Scientist: The target is the very short patch repair endonuclease from Actinomycetes, and its sequence is: MTKTKTQVVQPRDPAVTSRIMSAVRAKDTKPELLLRRAVHARGGRYRLHAADVPGRPDLVVRGKKIAIFVDGDLWHGNPAEWRRRGKDDLAGLFPTRTQWWVDKIERNVRRDQDVDRELAARGWRVLRLWASDIIADPDAAADRVIIALREDS
The binder is an 83-residue minibinder, and the starting sequence is: MLSNEEARRVGEEVAREVLGVREPSESAIDLFLYLLDVYEAYIGRDVEAKLREAFERKQVDYTDALVREVREALERILREALR
Every structure and outcome we discuss is computed, not measured, so any effect on binding is a prediction that may turn out wrong. The first trial is R22→I, in a loop of the binder. What happens?

Colleague: Predicted binding is far weaker, so the parent sequence stays as it is. R22 has no steady contact with the target, and with I22 the model can't settle on a reliable placement of the binder. The contacts don't explain so large a drop.

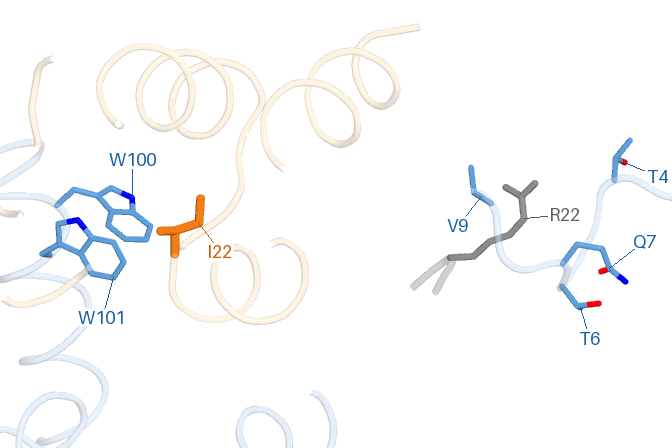
Close-up of R22→I laid onto the earlier design's pose, with the old side chain gray, the new one orange and target residues T4, T6, Q7, V9, W100 and W101 blue. Dashes in these pictures mark polar contacts in a single prediction; only those that persist from model to model count as bonds in the text.

Scientist: Next is V60→K, in another binder loop. Does a long, charged side chain work there?

Colleague: The mutant ranks worse, and V60 is kept. In the parent sequence, V60 rests against the target's A23. With K60 the model finds no placement it trusts. A likely reason is that a charged lysine is a poor partner for a small, nonpolar alanine.

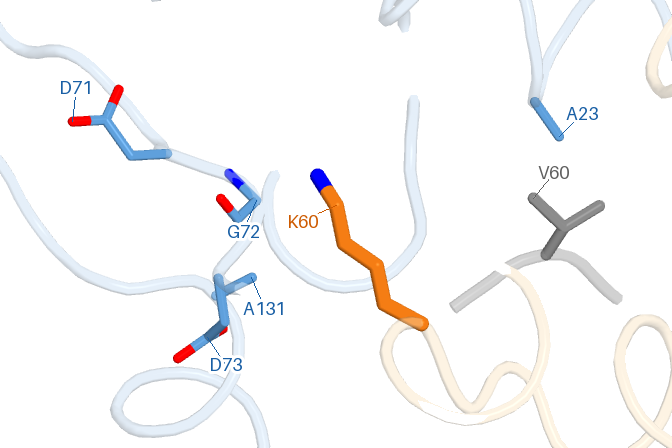
Close-up of V60→K laid onto the earlier design's pose, with target residues A23, D71, G72, D73 and A131.

Scientist: What about G20→V, in the loop after the binder's first helix?

Colleague: Predicted affinity is about the same, so G20 stays. The glycine makes no steady contact, and V20 only grazes the target's R12. Elsewhere, the binder's F55 and V60 both pick up contact with the target's I20. Why those additions bring no predicted gain isn't clear from the contacts.

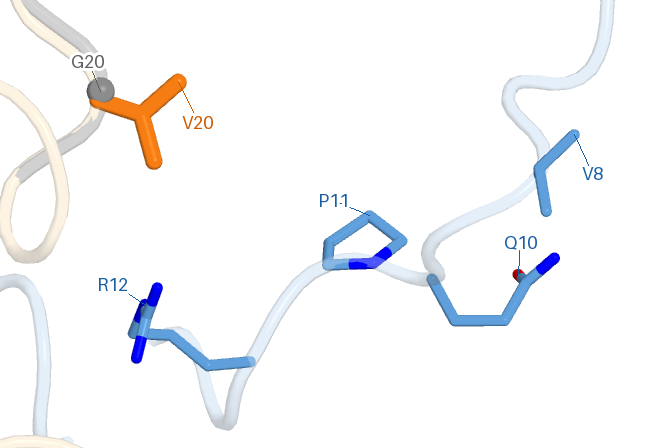
Close-up of G20→V with target residues V8, Q10, P11 and R12.

Scientist: Q59→N shortens a polar side chain by one carbon, in the same loop as V60. How does it rank?

Colleague: Level with the parent sequence, which is kept. Q59 hydrogen-bonds to the target's D73 and touches its A131. N59 gives up both and instead meets the target's P31 and I135, while the binder's V60 gains contact with I20. The new contacts may simply make up for the old ones.

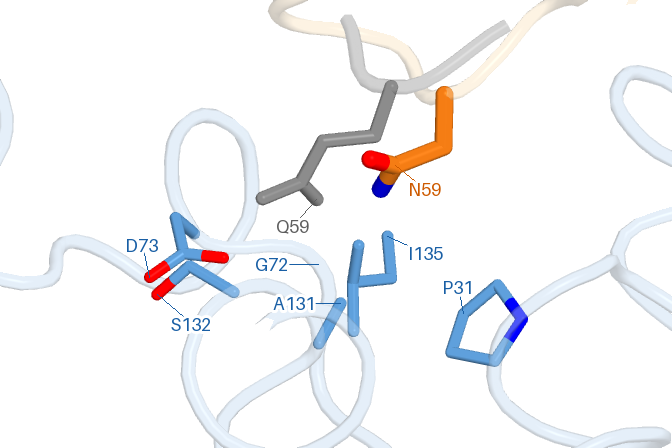
Close-up of Q59→N with target residues P31, G72, D73, A131, S132 and I135.

Scientist: Then E69→F, in the binder's fourth helix, trades a negative charge for a large aromatic ring.

Colleague: Predicted binding is weaker, and E69 stays. The glutamate has only a slight contact with the target's R12, and F69 leaves the model without a dependable placement. Losing a negative charge near a positive arginine may contribute, though so slight a contact is thin evidence.

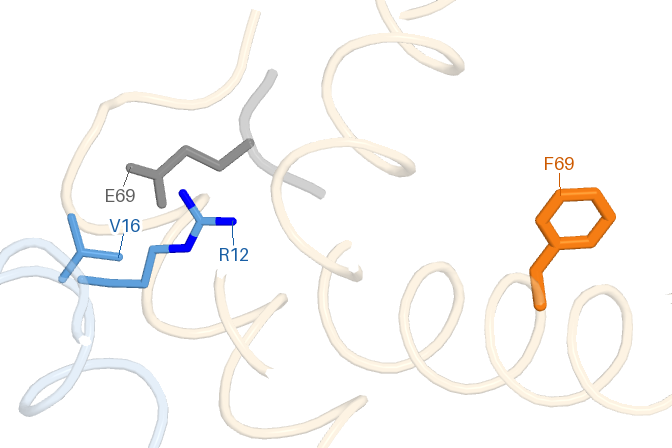
Close-up of E69→F laid onto the earlier design's pose, with target residues R12 and V16.

Scientist: E17→A, in the first helix, also removes a negative charge. Same result?

Colleague: No, this one ranks better, and A17 is carried forward. The backbone at E17 hydrogen-bonds to the target's R12, and that bond is gone with A17. In exchange, the binder's Y42 now touches the target's P95, and its D61 forms a salt bridge with K30. Those gains may outweigh the loss.

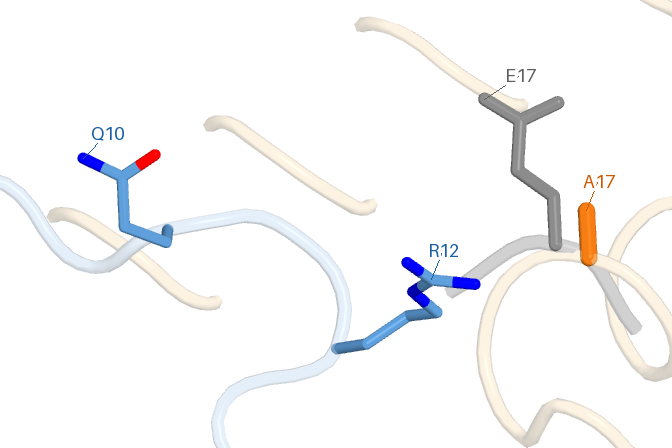
Close-up of E17→A with target residues Q10 and R12.

Scientist: With A17 in the parent sequence, what does S25→T do in the loop before the second helix?

Colleague: Very little: predicted affinity holds steady, and S25 stays. The serine lightly touches the target's V24, while T25 has no steady contact. Two polar links appear elsewhere, a salt bridge from the binder's E26 to the target's K104 and a hydrogen bond from D37 to T96. The contacts don't show why these fail to help.

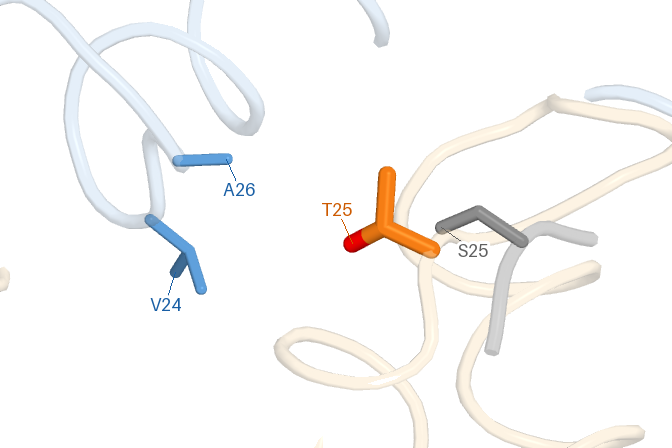
Close-up of S25→T with target residues V24 and A26.

Scientist: And S27→E, at the start of the second helix?

Colleague: Predicted binding is stronger, so E27 joins the parent sequence. The S27 side chain hydrogen-bonds to the backbone of the target's V24 and also lies against that residue. E27 keeps the contact but not the hydrogen bond, and the binder's Y42 loses its touch on P95. On contacts alone this looks like a loss, so the improvement is unexplained.

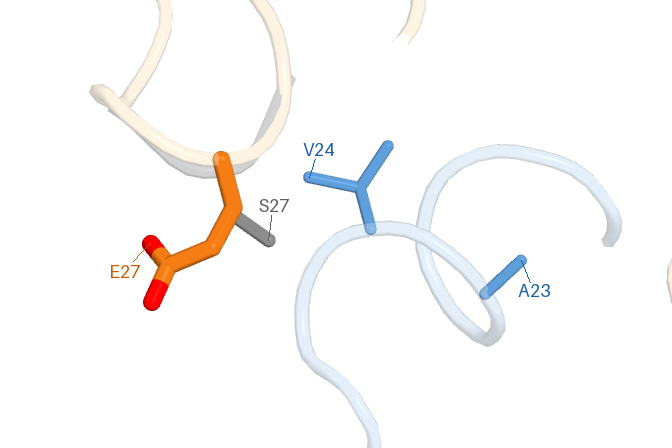
Close-up of S27→E with target residues A23 and V24.

Scientist: R57→I swaps a charged side chain for a greasy one in the third helix. Where does that land?

Colleague: It ranks better, and I57 is carried forward. R57 sits close to the target's R85, so two positive charges face each other. I57 still touches R85 and adds the target's L74, while the binder's F55 gains contact with I20. Relief from the like charges, plus a nonpolar contact with leucine, is a plausible reason.

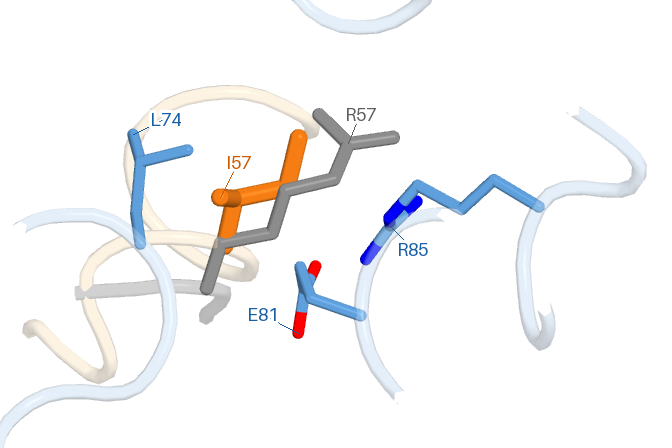
Close-up of R57→I with target residues L74, E81 and R85.

Scientist: Now D37→Y, in the second helix. Can an aromatic ring replace the aspartate?

Colleague: Not according to the model: predicted affinity falls sharply, and D37 stays. The aspartate forms a salt bridge with the target's R97 and a hydrogen bond to W101, and its backbone bonds to T96. Y37 keeps only contact with W101. The binder's N4 also loses R97, and F55 loses I20, though the backbone of L2 gains a hydrogen bond to R97. Tyrosine has no negative charge to offer the arginine, which probably matters.

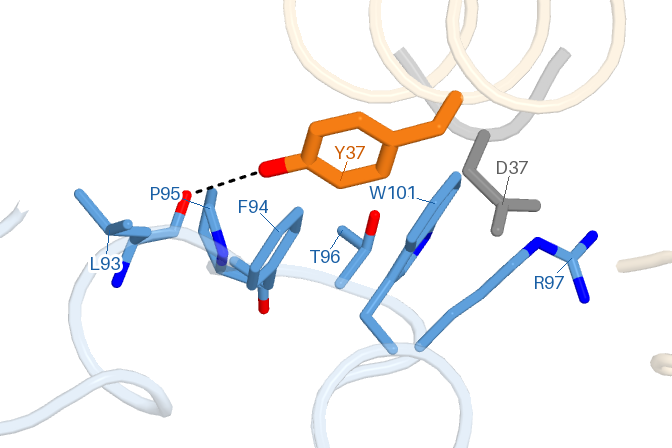
Close-up of D37→Y with target residues L93, F94, P95, T96, R97 and W101.

Scientist: L19→M, at the end of the first helix, looks milder, since both side chains are nonpolar and similar in size.

Colleague: Even so, predicted binding is far weaker, and L19 is kept. The leucine touches the target's I20 and M21, while M19 reaches only M21. The whole binder also shifts in the model: A28 loses V24, Y34 loses L74, and D37 loses its side-by-side contact with R97. The drop may owe more to that shift than to the one contact lost at position 19.

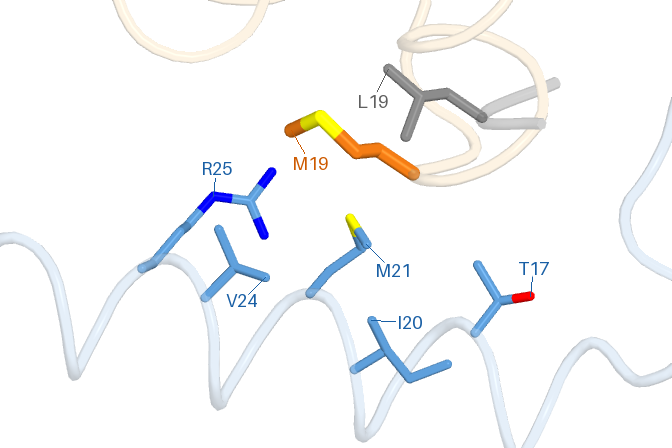
Close-up of L19→M with target residues T17, I20, M21, V24 and R25.

Scientist: K58→A cuts a long side chain in the third helix down to a stub. What does that cost?

Colleague: Nothing, by the prediction: it ranks better, and A58 enters the parent sequence. K58 lies against the target's W75, whereas A58 just brushes L74 and W75. Elsewhere, the side chains of Y34 and Q59 gain hydrogen bonds to the backbone of the target's L93 and D73, and V38 meets P95. F55 loses I20, and Q59 loses I135. The smaller residue may let neighboring parts of the binder settle better.

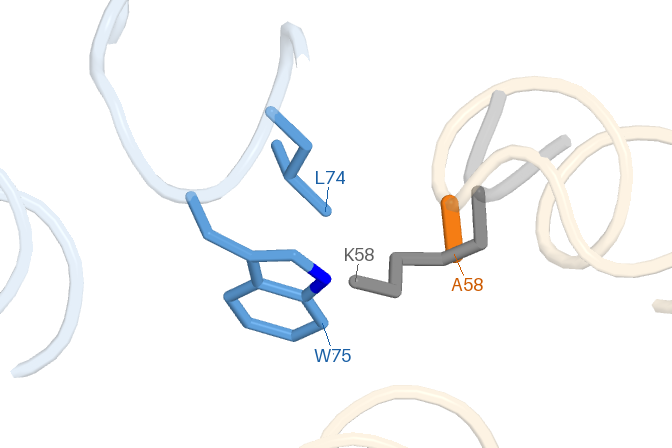
Close-up of K58→A with target residues L74 and W75.

Scientist: Back to position 37 with D37→L. Does a nonpolar side chain do any better than tyrosine did?

Colleague: It still ranks worse than the parent sequence, so D37 stays. L37 touches the target's F94, P95 and W101 and keeps the backbone hydrogen bond to T96. It loses the salt bridge with R97 and the hydrogen bond to W101. The binder's L2 and A7 gain contacts with R97, and V38 loses P95. As with tyrosine, the missing negative charge is the likeliest reason.

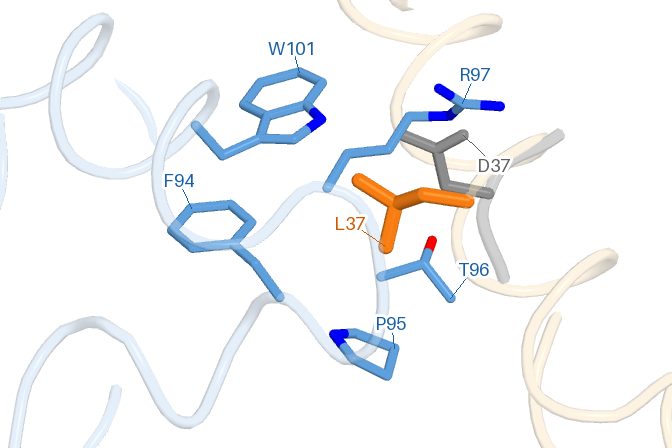
Close-up of D37→L with target residues F94, P95, T96, R97 and W101.

Scientist: S25→L revisits the loop position where threonine was tried.

Colleague: Predicted affinity is essentially unchanged, and S25 stays. The serine's side chain now hydrogen-bonds to the backbone of the target's V24. L25 lies against the target's R25 instead. The binder also loses the backbone hydrogen bond from V18 to R12 and the salt bridge from D61 to K30. The contacts suggest a cost that the ranking doesn't show.

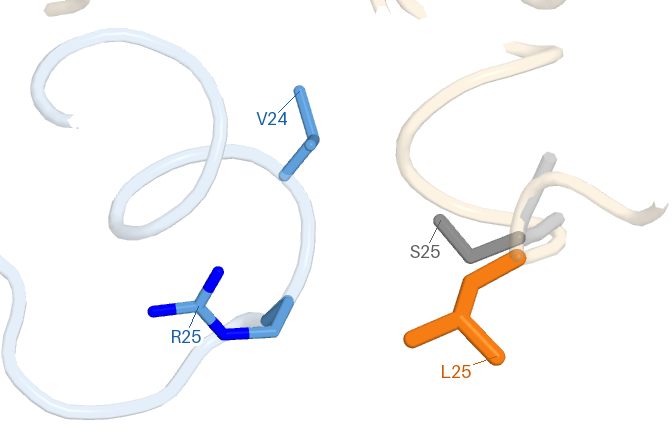
Close-up of S25→L with target residues V24 and R25.

Scientist: A28→M puts a longer nonpolar side chain in the second helix. Any effect?

Colleague: None to speak of; the two rank alike, and A28 is kept. The alanine sits against the target's V24, but M28 meets it only lightly. E27 loses V24 as well, S25 loses its hydrogen bond there, and V18 loses R12. Extra length brings no extra contact here.

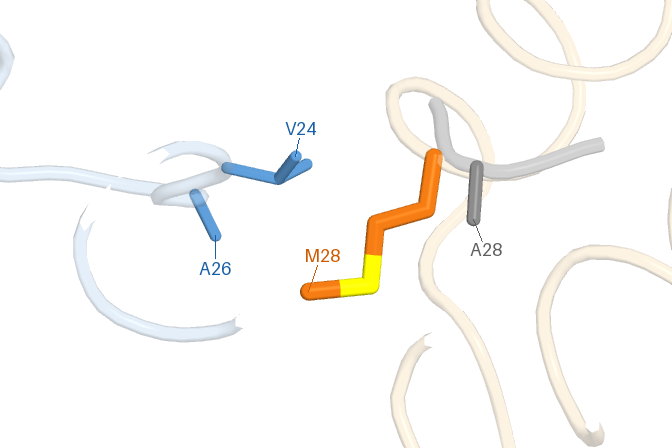
Close-up of A28→M with target residues V24 and A26.

Scientist: L33→V, also in the second helix, goes the other way and trims a side chain.

Colleague: Predicted binding stays level, and L33 remains. The leucine touches the target's W100 and W101, and V33 keeps only W101. The backbone of the binder's L2 gains a hydrogen bond to R97, which may offset the loss.

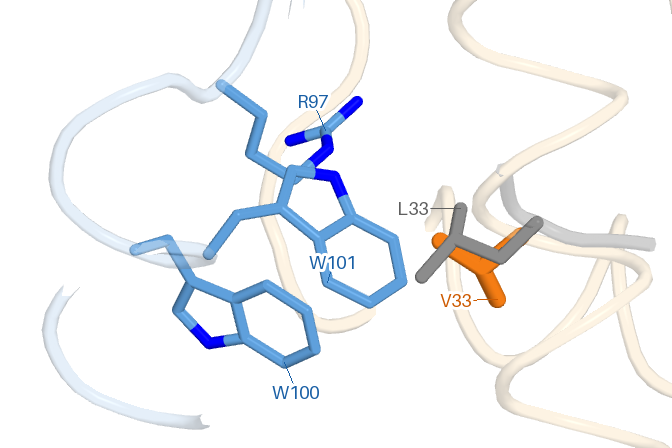
Close-up of L33→V with target residues R97, W100 and W101.

Scientist: What of D30→F, in the same helix? It removes another aspartate.

Colleague: This time the prediction barely moves, and D30 stays. The aspartate forms a salt bridge with the target's K104 and also touches W75. F30 gives up the salt bridge but reaches W75, W100, W101 and K104. Aromatic contact with the tryptophans probably compensates for the lost charge pair.

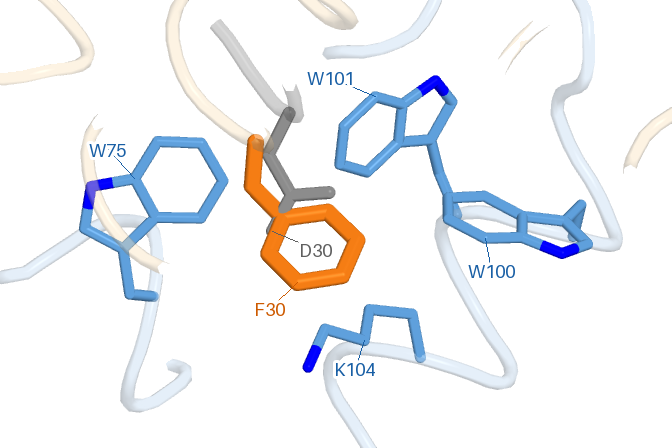
Close-up of D30→F with target residues W75, W100, W101 and K104.

Scientist: And D61→S, in the loop beside V60?

Colleague: It comes out even with the parent sequence, which is kept. D61 forms a salt bridge with the target's K30. S61, which has no charge, touches R19 instead, and E27 loses V24. This salt bridge seems to add little in the model.

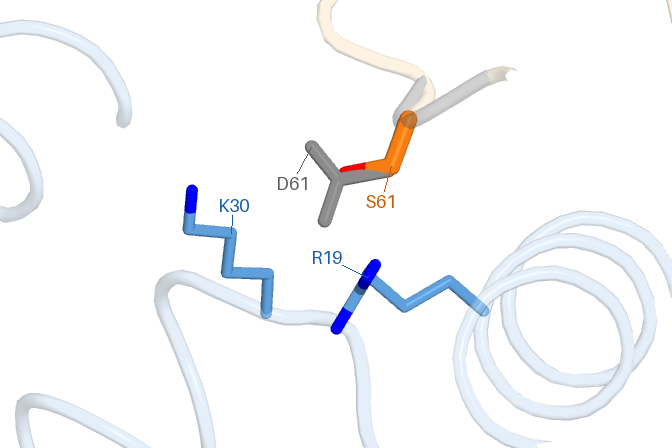
Close-up of D61→S with target residues R19 and K30.

Scientist: L66→F, in the fourth helix, trades one nonpolar side chain for a bulkier one. How does it fare?

Colleague: About the same, so L66 stays. The leucine touches the target's V16 and I20, and F66 keeps only I20. I57 gains L93, but L19 loses I20, E27 loses V24, and D61 loses K30. Phenylalanine seems tolerated here, with no predicted benefit from its size.

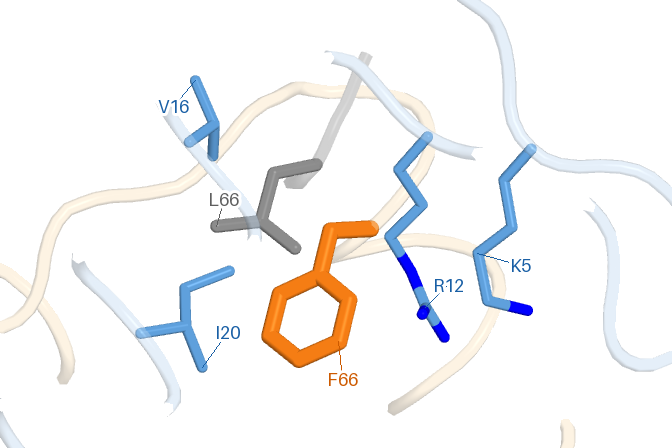
Close-up of L66→F with target residues K5, R12, V16 and I20.

Scientist: So which design is the overall best, and how does it compare with the start?

Colleague: It's the parent sequence set by K58→A, which carries E17→A/S27→E/R57→I/K58→A. It ranks far better than the starting design, and the model is confident in its interface. The final sequence is: MLSNEEARRVGEEVARAVLGVREPSEEAIDLFLYLLDVYEAYIGRDVEAKLREAFEIAQVDYTDALVREVREALERILREALR

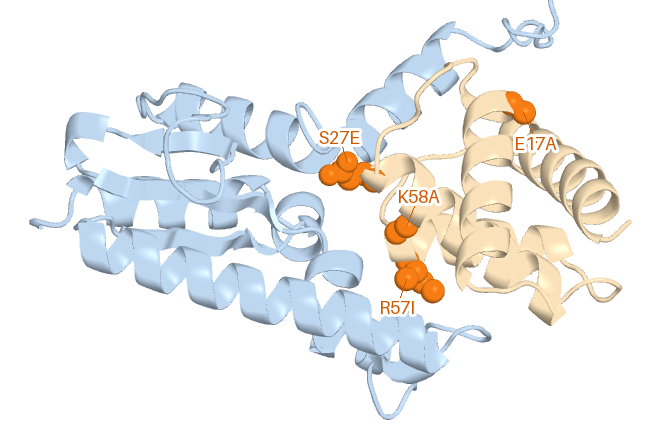
The whole final complex, with the target pale blue, the binder pale orange and the side chains that differ from the start shown as orange spheres.

Scientist: What does this target want from a binder, then?

Colleague: The predictions favor an acid at binder position 37, facing the target's R97 and W101; both uncharged replacements rank worse. They also favor leucine at 19, against I20 and M21, where even methionine costs a lot. A small nonpolar residue suits position 60, beside A23, and lysine doesn't.

Scientist: And the third helix?

Colleague: Avoid a positive charge at 57, next to the target's R85; isoleucine, which also meets L74, is favored. At 58, alanine ranks above lysine. Alanine at 17 and glutamate at 27 are favored too, but their contacts give no firm reason.

Scientist: Where is there room to vary?

Colleague: Position 30 accepts either an acid for K104 or an aromatic ring for the tryptophans. Position 33 takes leucine or valine against W100 and W101, and 66 takes leucine or phenylalanine near I20. Positions 20, 25, 28, 59 and 61 also tolerate the changes tried. Be careful with R22 and E69, though: they have little or no contact with the target, yet the one replacement tried at each ranks worse. A quiet position isn't necessarily a free one.